The target is a phage tail protein from Oligoflexus.

Target sequence: MIEAAIRNVFPEFDVKPVLNVRLRTDPEIQEAILWEYGLIELLPYAVKPETLRTEALEFIRTRGTLHSIRMALRWVGFPKIEFSRLSWYEYEVDPGEIPTDLQIDAIKAALAVSVQARGQLRRIYHEDFEVKYG

Starting binder sequence: SRREELRRERERLYALAERLPRLYKAIKNSPNSSSPYYRRLARRYIRIYVKAARIIERIERILQ

This is the structural model for those sequences.
């Protein structure tokens, strides 16, 4: 019975993100997790890299959901975003303020890890500001 | 009891999760750490660690 529960962990397991303190203290393992799950490239854009490191497990568990998109954008400095699907394969993002060029790179990096494989970013915008793609 | 079974399973998973960092580091410190075989093994250990963490959290929710 418990073994069956173990085997059914993947993929769309909806678990509230509760980090167990016995599991999250080793920085070498935190970094290995970032490498294995493709999050290491996001670290240079993180406002507080330690938050990304400690929240990585929660992100991995919820990857692809709106929750994970909000989490990644918060890591790079945009805690108040509007995410809008234009169709099943297109979306746009309002980061809540006008981003700089470097911040646009950060937003795109955060979206690449959180929306990966299913969507095309059409626009980053805020009020009169916009950058359009394709 | 069912709760006792879950507590025992949790302790086995913690023991597994405590060993995995040591095994990962042994691979990373190996002279052959860049070989495809050792890289795949290191990745496997990290994926098992993450899987164990998810199951431990599920058990913690049930026991709460």
């Amino acid at each position: 019975m418990i073994e069956a529960a173990i085997r059914n962990v993947f993929p769309e397991f909806d678990v509230k993100p509760v980090l167990n303190v016995r599991l999250r203290t080793d920085p070498e393992i935190q970094e290995a997790i970032l490498w294995e799950y493709g999050l290491i490239e996001l670290l240079p854009y993180a406002v507080k890299p330690e938050t990304l490191r400690t929240e990585a497990l929660e992100f991995i568990r919820t990857r692809g959901t709106l929750h994970s998109i909000r989490m990644a954008l918060r890591w790079v400095g945009f805690p108040k975003i509007e995410f809008s699907r234009l169709s099943w394969y297109e979306y746009e993002v309002d980061p809540g303020e006008i981003p700089t060029d470097l911040q646009i790179d950060a937003i795109k990096a955060a979206l690449a890890v959180s929306v990966q494989a299913r969507g095309q970013l059409r626009r980053i915008y805020h009020e009169d500001f916009e950058v359009k793609y394709g | 009891s069912r709760r006792e079974e879950l507590r025992r399973e949790r302790e086995r998973l913690y023991a597994l999760a405590e060993r995995l960092p040591r095994l990962y580091k042994a691979i990373k410190n190996s002279p052959n750490s860049s070989s495809p075989y050792y890289r795949r093994l290191a990745r496997r250990y990290i994926r098992i660690y993450v899987k164990a963490a998810r199951i431990i959290e599920r058990i913690e929710r049930i026991l709460q």

All structures and binding effects described here are computed predictions, and none has been measured in an experiment.

## Position 18

What does E18D do in the binder's first helix? Computed binding goes up. E18 forms a salt bridge with the target's R22, whereas the shorter D18 has no steady contact with the target, and the binder shifts its pose. Losing a salt bridge does not explain a gain, though the new placement may contribute. E18D is carried forward.

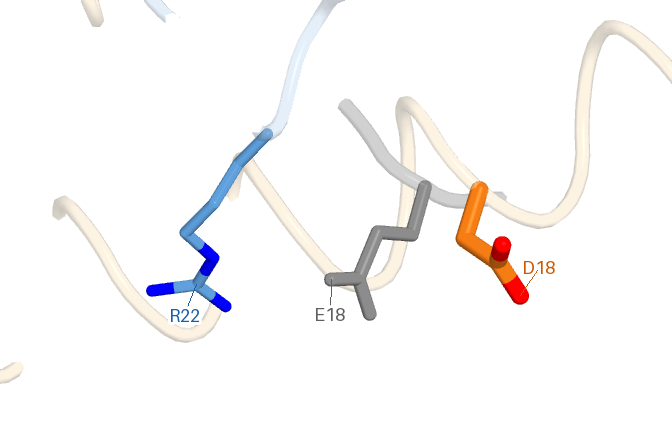
E18D beside the target's R22, with the old side chain in gray, the new one in orange and target residues in blue. Each close-up shows one of several predicted models, with close polar atoms joined by dashes; some don't hold up in repeat predictions, and the text doesn't count them.

## Positions 11 and 24

How does the best design so far respond to E11D and Y24Q together, both in the first helix? The mutant is predicted to bind much more weakly, and it cannot be placed on the target with confidence. Before the change, E11 has no steady target contact, while Y24 rests against the target's E28, I29 and A32. Trading that broad ring for a smaller, polar glutamine is the likelier cause, but the two mutations are not separated. Neither is kept.

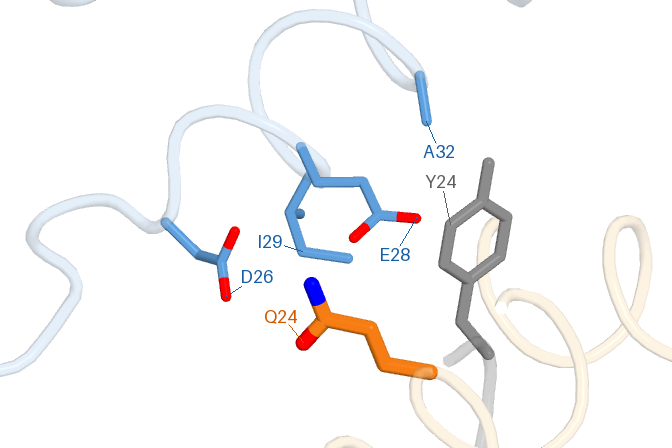
Y24Q with the target's D26, E28, I29 and A32, the mutant laid onto the earlier design's pose.

## Position 54

What happens with R54I, in the binder's second helix? Computed binding rises sharply. Both the arginine and the isoleucine lie against the target's R61, but isoleucine does so without bringing a positive charge near another. That relief, along with a nonpolar surface suited to the hydrocarbon stem of R61, may explain the gain. The pose also shifts, and the binder's E57 gains a salt bridge with the target's R24. R54I joins E18D in the best design so far.

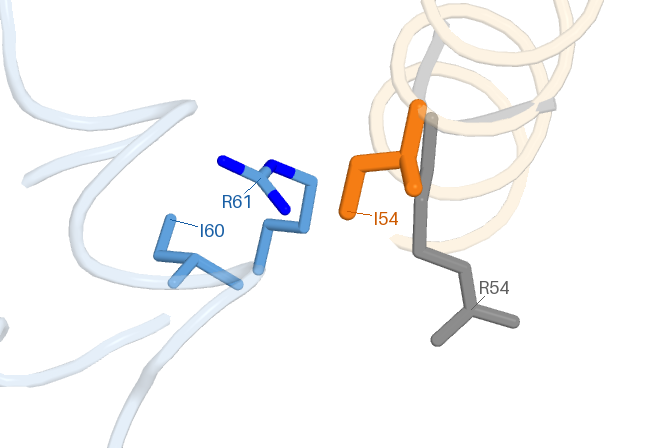
R54I with the target's I60 and R61, the old binder laid onto the new pose.

## Positions 57 and 58

What is the effect of pairing E57M with R58D, farther along the second helix? The pair is predicted to stabilize the complex. Position 57 gives up its salt bridge with the target's R24, and the flexible methionine nestles against the target's L23, L57, E58 and R61. R58 has no steady contact, but D58 forms a salt bridge with the target's R61.

The pose shifts as well. The binder's E11 and Y14 gain contacts with the target's R22, and its I46 reaches I29, while its Y49 loses packing against L23 and I29. Added nonpolar contact and a better charge match are both plausible reasons, and neither mutation can take the credit alone. Both are carried forward.

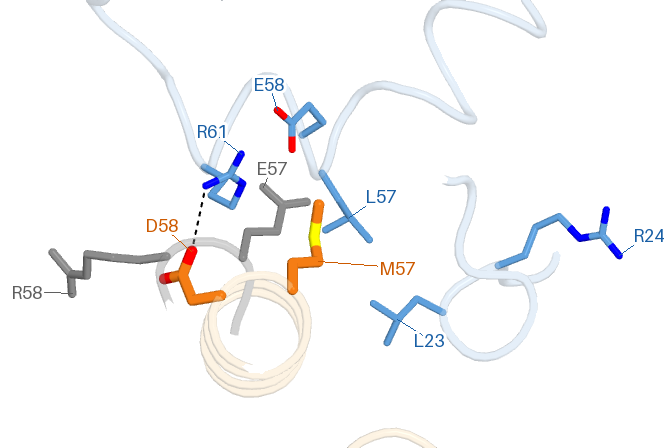
E57M and R58D with the target's L23, R24, L57, E58 and R61.

## Lysine at 60

What does reversing a charge with E60K do, near the end of the second helix? The predicted effect is strongly negative. E60 makes a hydrogen bond to the target's N20, whereas K60 only grazes the target's I2. In the shifted pose, the binder's R2 and L6 find the target's F10, and L6 also meets F13. However, the binder's E11 and Y14 lose their contacts with R22, and Y14 loses its hydrogen bond to N20. This suggests that E60 helps hold that end of the interface in place, and it stays.

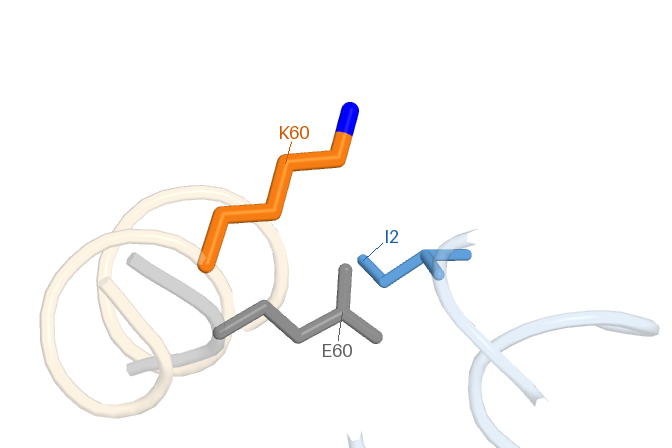
E60K with the target's I2, the old binder laid onto the new pose.

## Histidine at 60

How does E60H fare at the same position? Computed binding falls steeply. The hydrogen bond to the target's N20 is gone, and the histidine lies against the target's I2 in a different pose. Histidine can form hydrogen bonds, but its shape and chemistry apparently cannot substitute for the glutamate's carboxylate. The mutation is dropped.

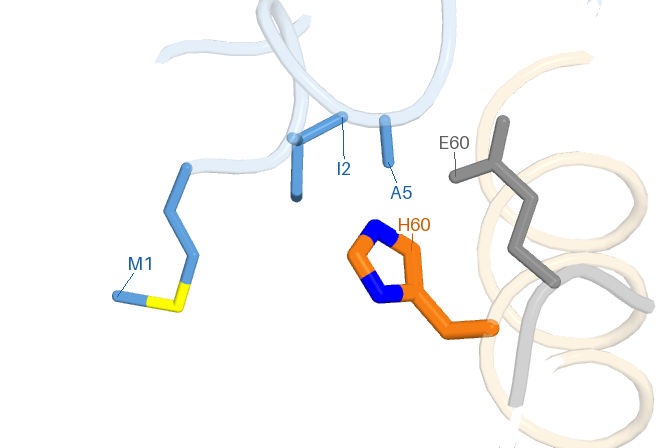
E60H with the target's M1, I2 and A5, the old binder laid onto the new pose.

## Isoleucine at 60

And what of the nonpolar choice E60I? This mutant is also predicted to bind far more weakly. An isoleucine side chain cannot hydrogen bond to the target's N20, and the binder adopts another pose, with its I60 against the target's I2. That nonpolar contact seems a poor replacement for the polar one, so E60 is retained.

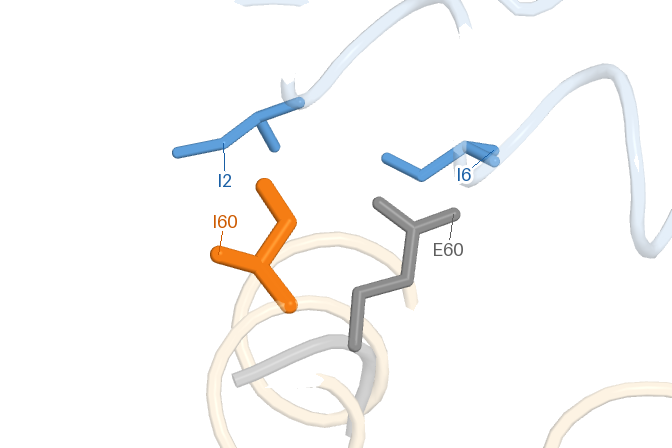
E60I with the target's I2 and I6, the old binder laid onto the new pose.

## Position 24

What follows when Y24F removes a hydroxyl from the first helix? Computed binding is essentially unchanged. F24 covers the target's E28, I29 and A32 just as the tyrosine does, which suggests that the ring does the work here. This fits the idea that losing the ring hurt the E11D and Y24Q mutant, without proving it. The best design so far keeps Y24.

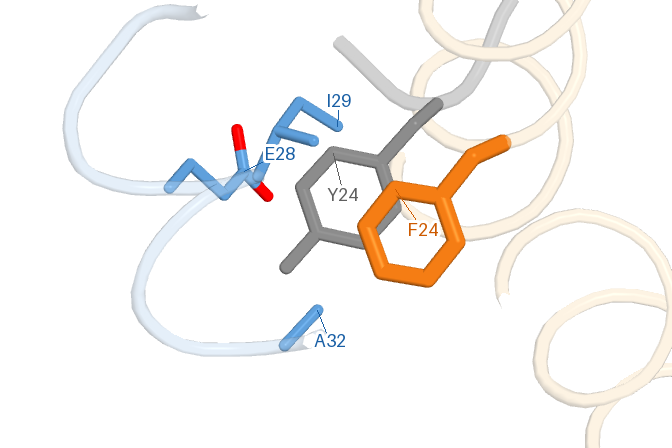
Y24F with the target's E28, I29 and A32.

## Position 58

How does D58N, which swaps an acid for its amide, affect the complex? The predicted effect is neutral. The salt bridge from D58 to the target's R61 becomes a hydrogen bond from N58 to the same residue. A polar partner for that arginine appears to be enough, even without a negative charge. D58 remains.

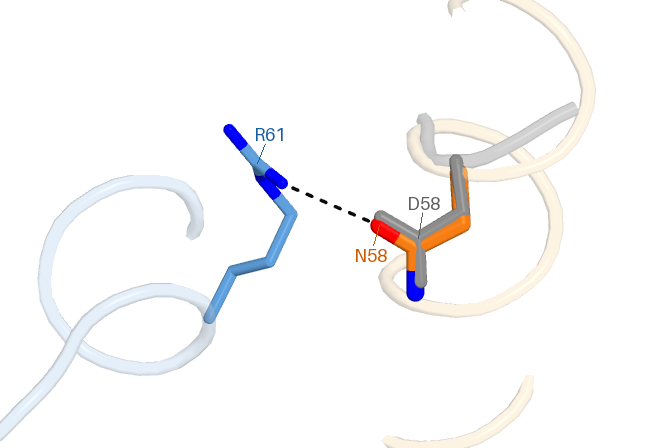
D58N with the target's R61.

## Position 14

What does Y14F do in the first helix? The mutant is predicted to bind about as tightly as the best design so far. Y14 makes a hydrogen bond to the target's N20 and leans on R22 and L23. F14 loses the bond but lies against all of these residues, so ring packing appears sufficient. The tyrosine is kept.

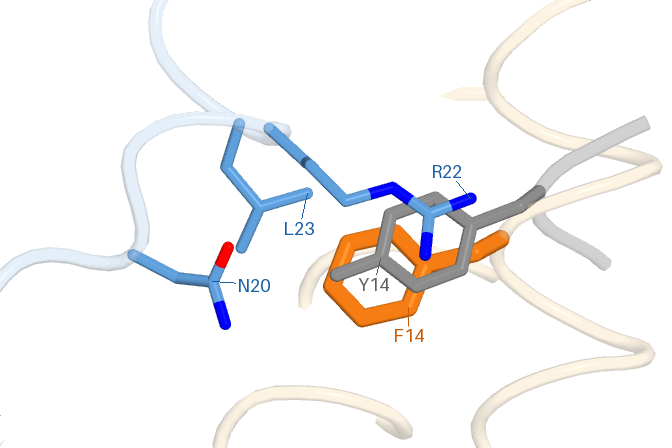
Y14F with the target's N20, R22 and L23.

## Position 28

What comes of exchanging one basic residue for another with K28R, in the first helix? Computed binding hardly moves. Lysine and arginine each only brush the target's E28. Opposite charges probably count for little when the contact is so marginal, and the mutation is not adopted.

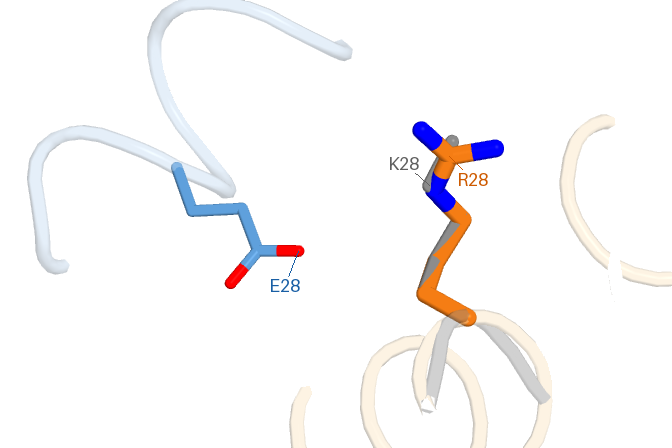
K28R with the target's E28, the old binder laid onto the new pose.

## Positions 43 and 49

How do R43N and Y49F act together in the second helix? They are predicted to leave the stability of the complex about the same. N43 still touches the target's E36, but without the salt bridge that R43 makes. F49 keeps the tyrosine's packing against the target's T25 and I33 and loses its hydrogen bond to the backbone of L23. Both polar links seem dispensable while the packing persists, although opposing effects could cancel. Neither mutation is carried forward.

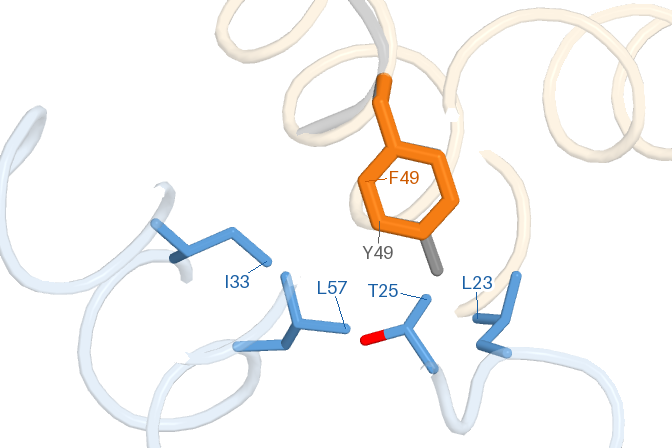
Y49F with the target's L23, T25, I33 and L57.

## Position 43

What does R43H do on its own? Computed binding holds steady. The histidine stays against the target's E36 and offers it a hydrogen bond in place of the salt bridge. In the best design so far, the binder's R47 also pairs with E36, which may be why a charge at 43 matters little. R43 stays.

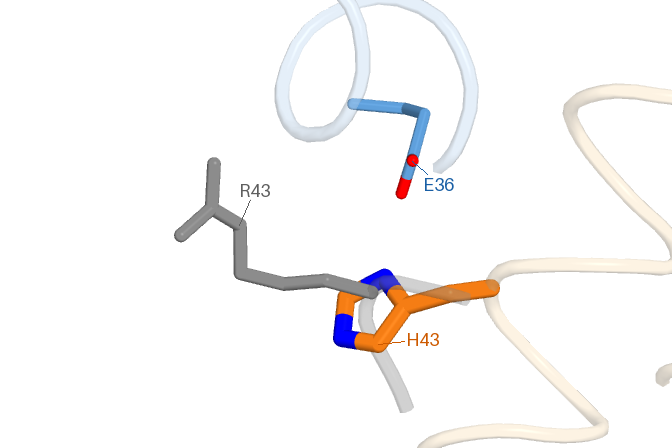
R43H with the target's E36.

## Valine at 54

What happens when I54V trims this second-helix side chain by one carbon? There is no clear change in predicted binding. I54 touches the target's I60 and R61, while V54 keeps only the contact with R61. The earlier gain from replacing arginine therefore probably owes more to an uncharged, nonpolar side chain beside R61 than to reaching I60. Isoleucine is retained.

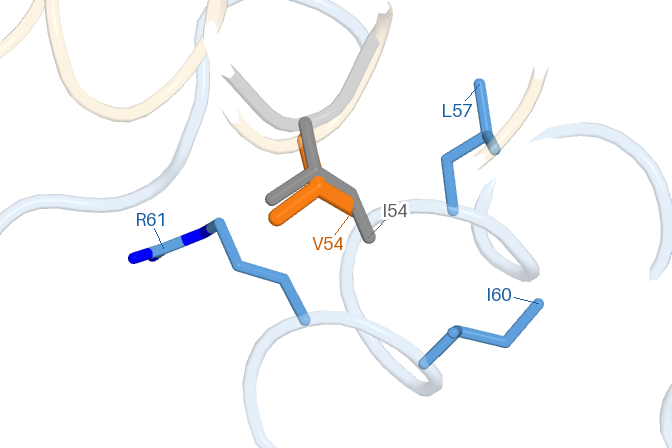
I54V with the target's L57, I60 and R61.

## Leucine at 60

How does the binder respond to E60L? The mutation is predicted to destabilize the complex severely. The hydrogen bond to the target's N20 disappears, the leucine finds no steady partner, and the pose is different. Basic, aromatic and aliphatic replacements all lose that bond and move the binder, which points to a specific need for the glutamate. E60 is kept.

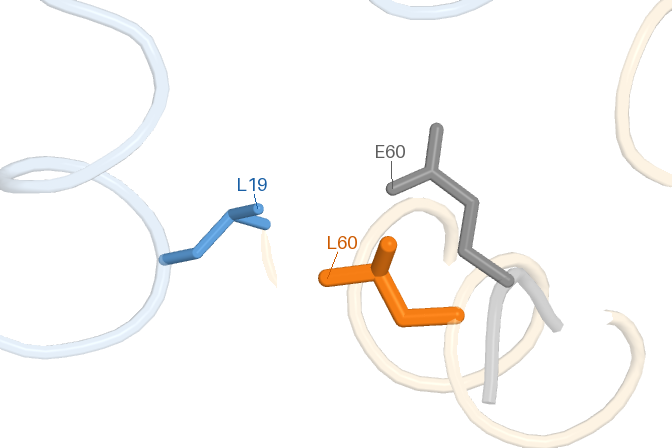
E60L with the target's L19, the old binder laid onto the new pose.

## Leucine at 46

What is the effect of I46L, in the second helix? Computed binding stays about level. I46 sits against the target's I29, A32, I33 and E36, and leucine keeps all of these but I29. The binder's R47 gains contact with the target's Y37, while its Y24, R43 and V50 lose packing against E28, E36 and I60, respectively. A branched side chain of the same size seems to fill the site adequately. The best design so far keeps I46.

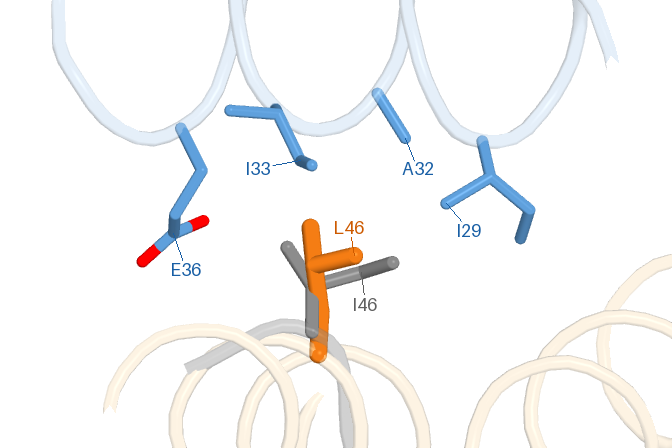
I46L with the target's I29, A32, I33 and E36.

## Methionine at 46

What about I46M at the same site? Computed binding goes down sharply. Methionine touches the target's I29 and A32 but leaves I33 and E36, which both isoleucine and leucine cover. The pose shifts, breaking the links from the binder's E11 to R22, Y14 to N20 and Y24 to E28.

New contacts do not make up for this: the binder's R47 bonds to the backbone of E36, its Y49 meets I29, and its R61 pairs with the target's E58. The longer, unbranched side chain probably fits this site poorly, and it is discarded.

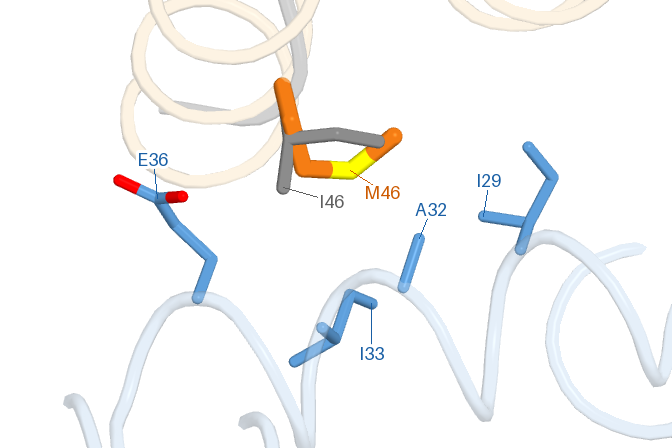
I46M with the target's I29, A32, I33 and E36, the old binder laid onto the new pose.

## Positions 18 and 43

What results from combining D18E in the first helix with R43E in the second? The net predicted effect is negligible. D18 only skims the target's R22, and E18 has no steady contact. E43 replaces a salt bridge to the target's E36 with a like charge close by, which would ordinarily be unfavorable. The contacts do not explain this tolerance, or why undoing E18D shows no cost in this pairing. Neither mutation is kept.

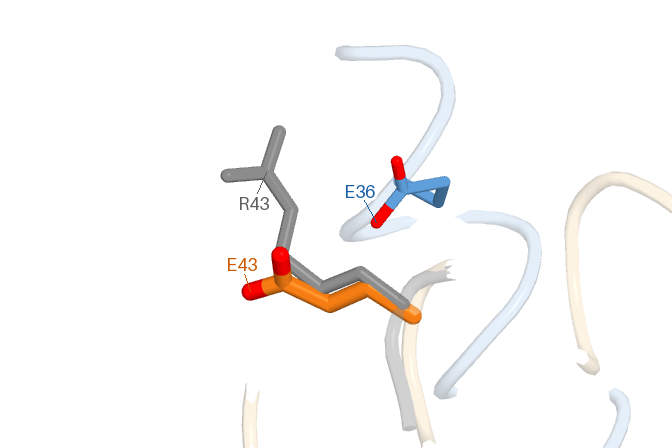
R43E with the target's E36.

## What the predictions favor

The best design overall carries E18D, R54I, E57M and R58D. It is predicted to bind much more tightly than the starting design, with a confidently modelled interface.

Final binder sequence: SRREELRRERERLYALADRLPRLYKAIKNSPNSSSPYYRRLARRYIRIYVKAAIIIMDIERILQ

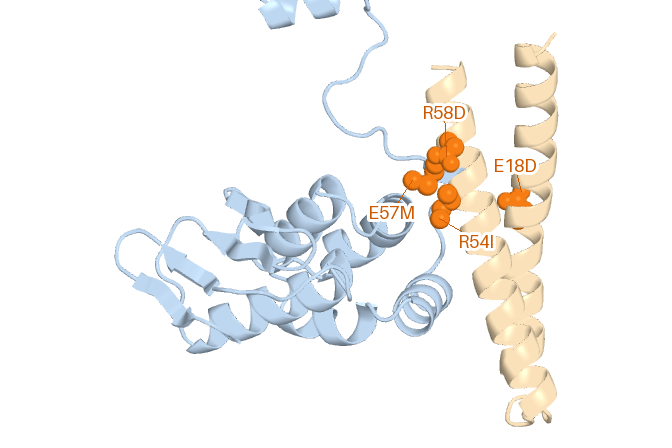
The whole final complex, with the target in pale blue, the binder in pale orange and the side chains that differ from the start as orange spheres.

The predictions favor nonpolar packing across the target's helices. Around the target's I29, A32 and I33, that means a branched isoleucine or leucine at binder position 46 and aromatic rings at 24 and 49. A ring at 14 covers the target's R22 and L23. Tyrosine and phenylalanine do about equally well at all three ring positions. The binder's P21 and V50 also contribute packing, but no mutant tests them.

Near the target's L57 and R61, the favored arrangement is isoleucine or valine at binder position 54, with methionine at 57 and aspartate or asparagine at 58. The evidence for M57 and D58 comes from introducing them together.

The polar contact that appears most important joins the binder's E60 to the target's N20. By contrast, position 43 accepts varied polar side chains, 28 takes lysine or arginine, and the benefit of aspartate at 18 may depend on context.

The predictions argue against arginine at 54, methionine at 46, the combination of E11D and Y24Q, and replacing the glutamate at 60.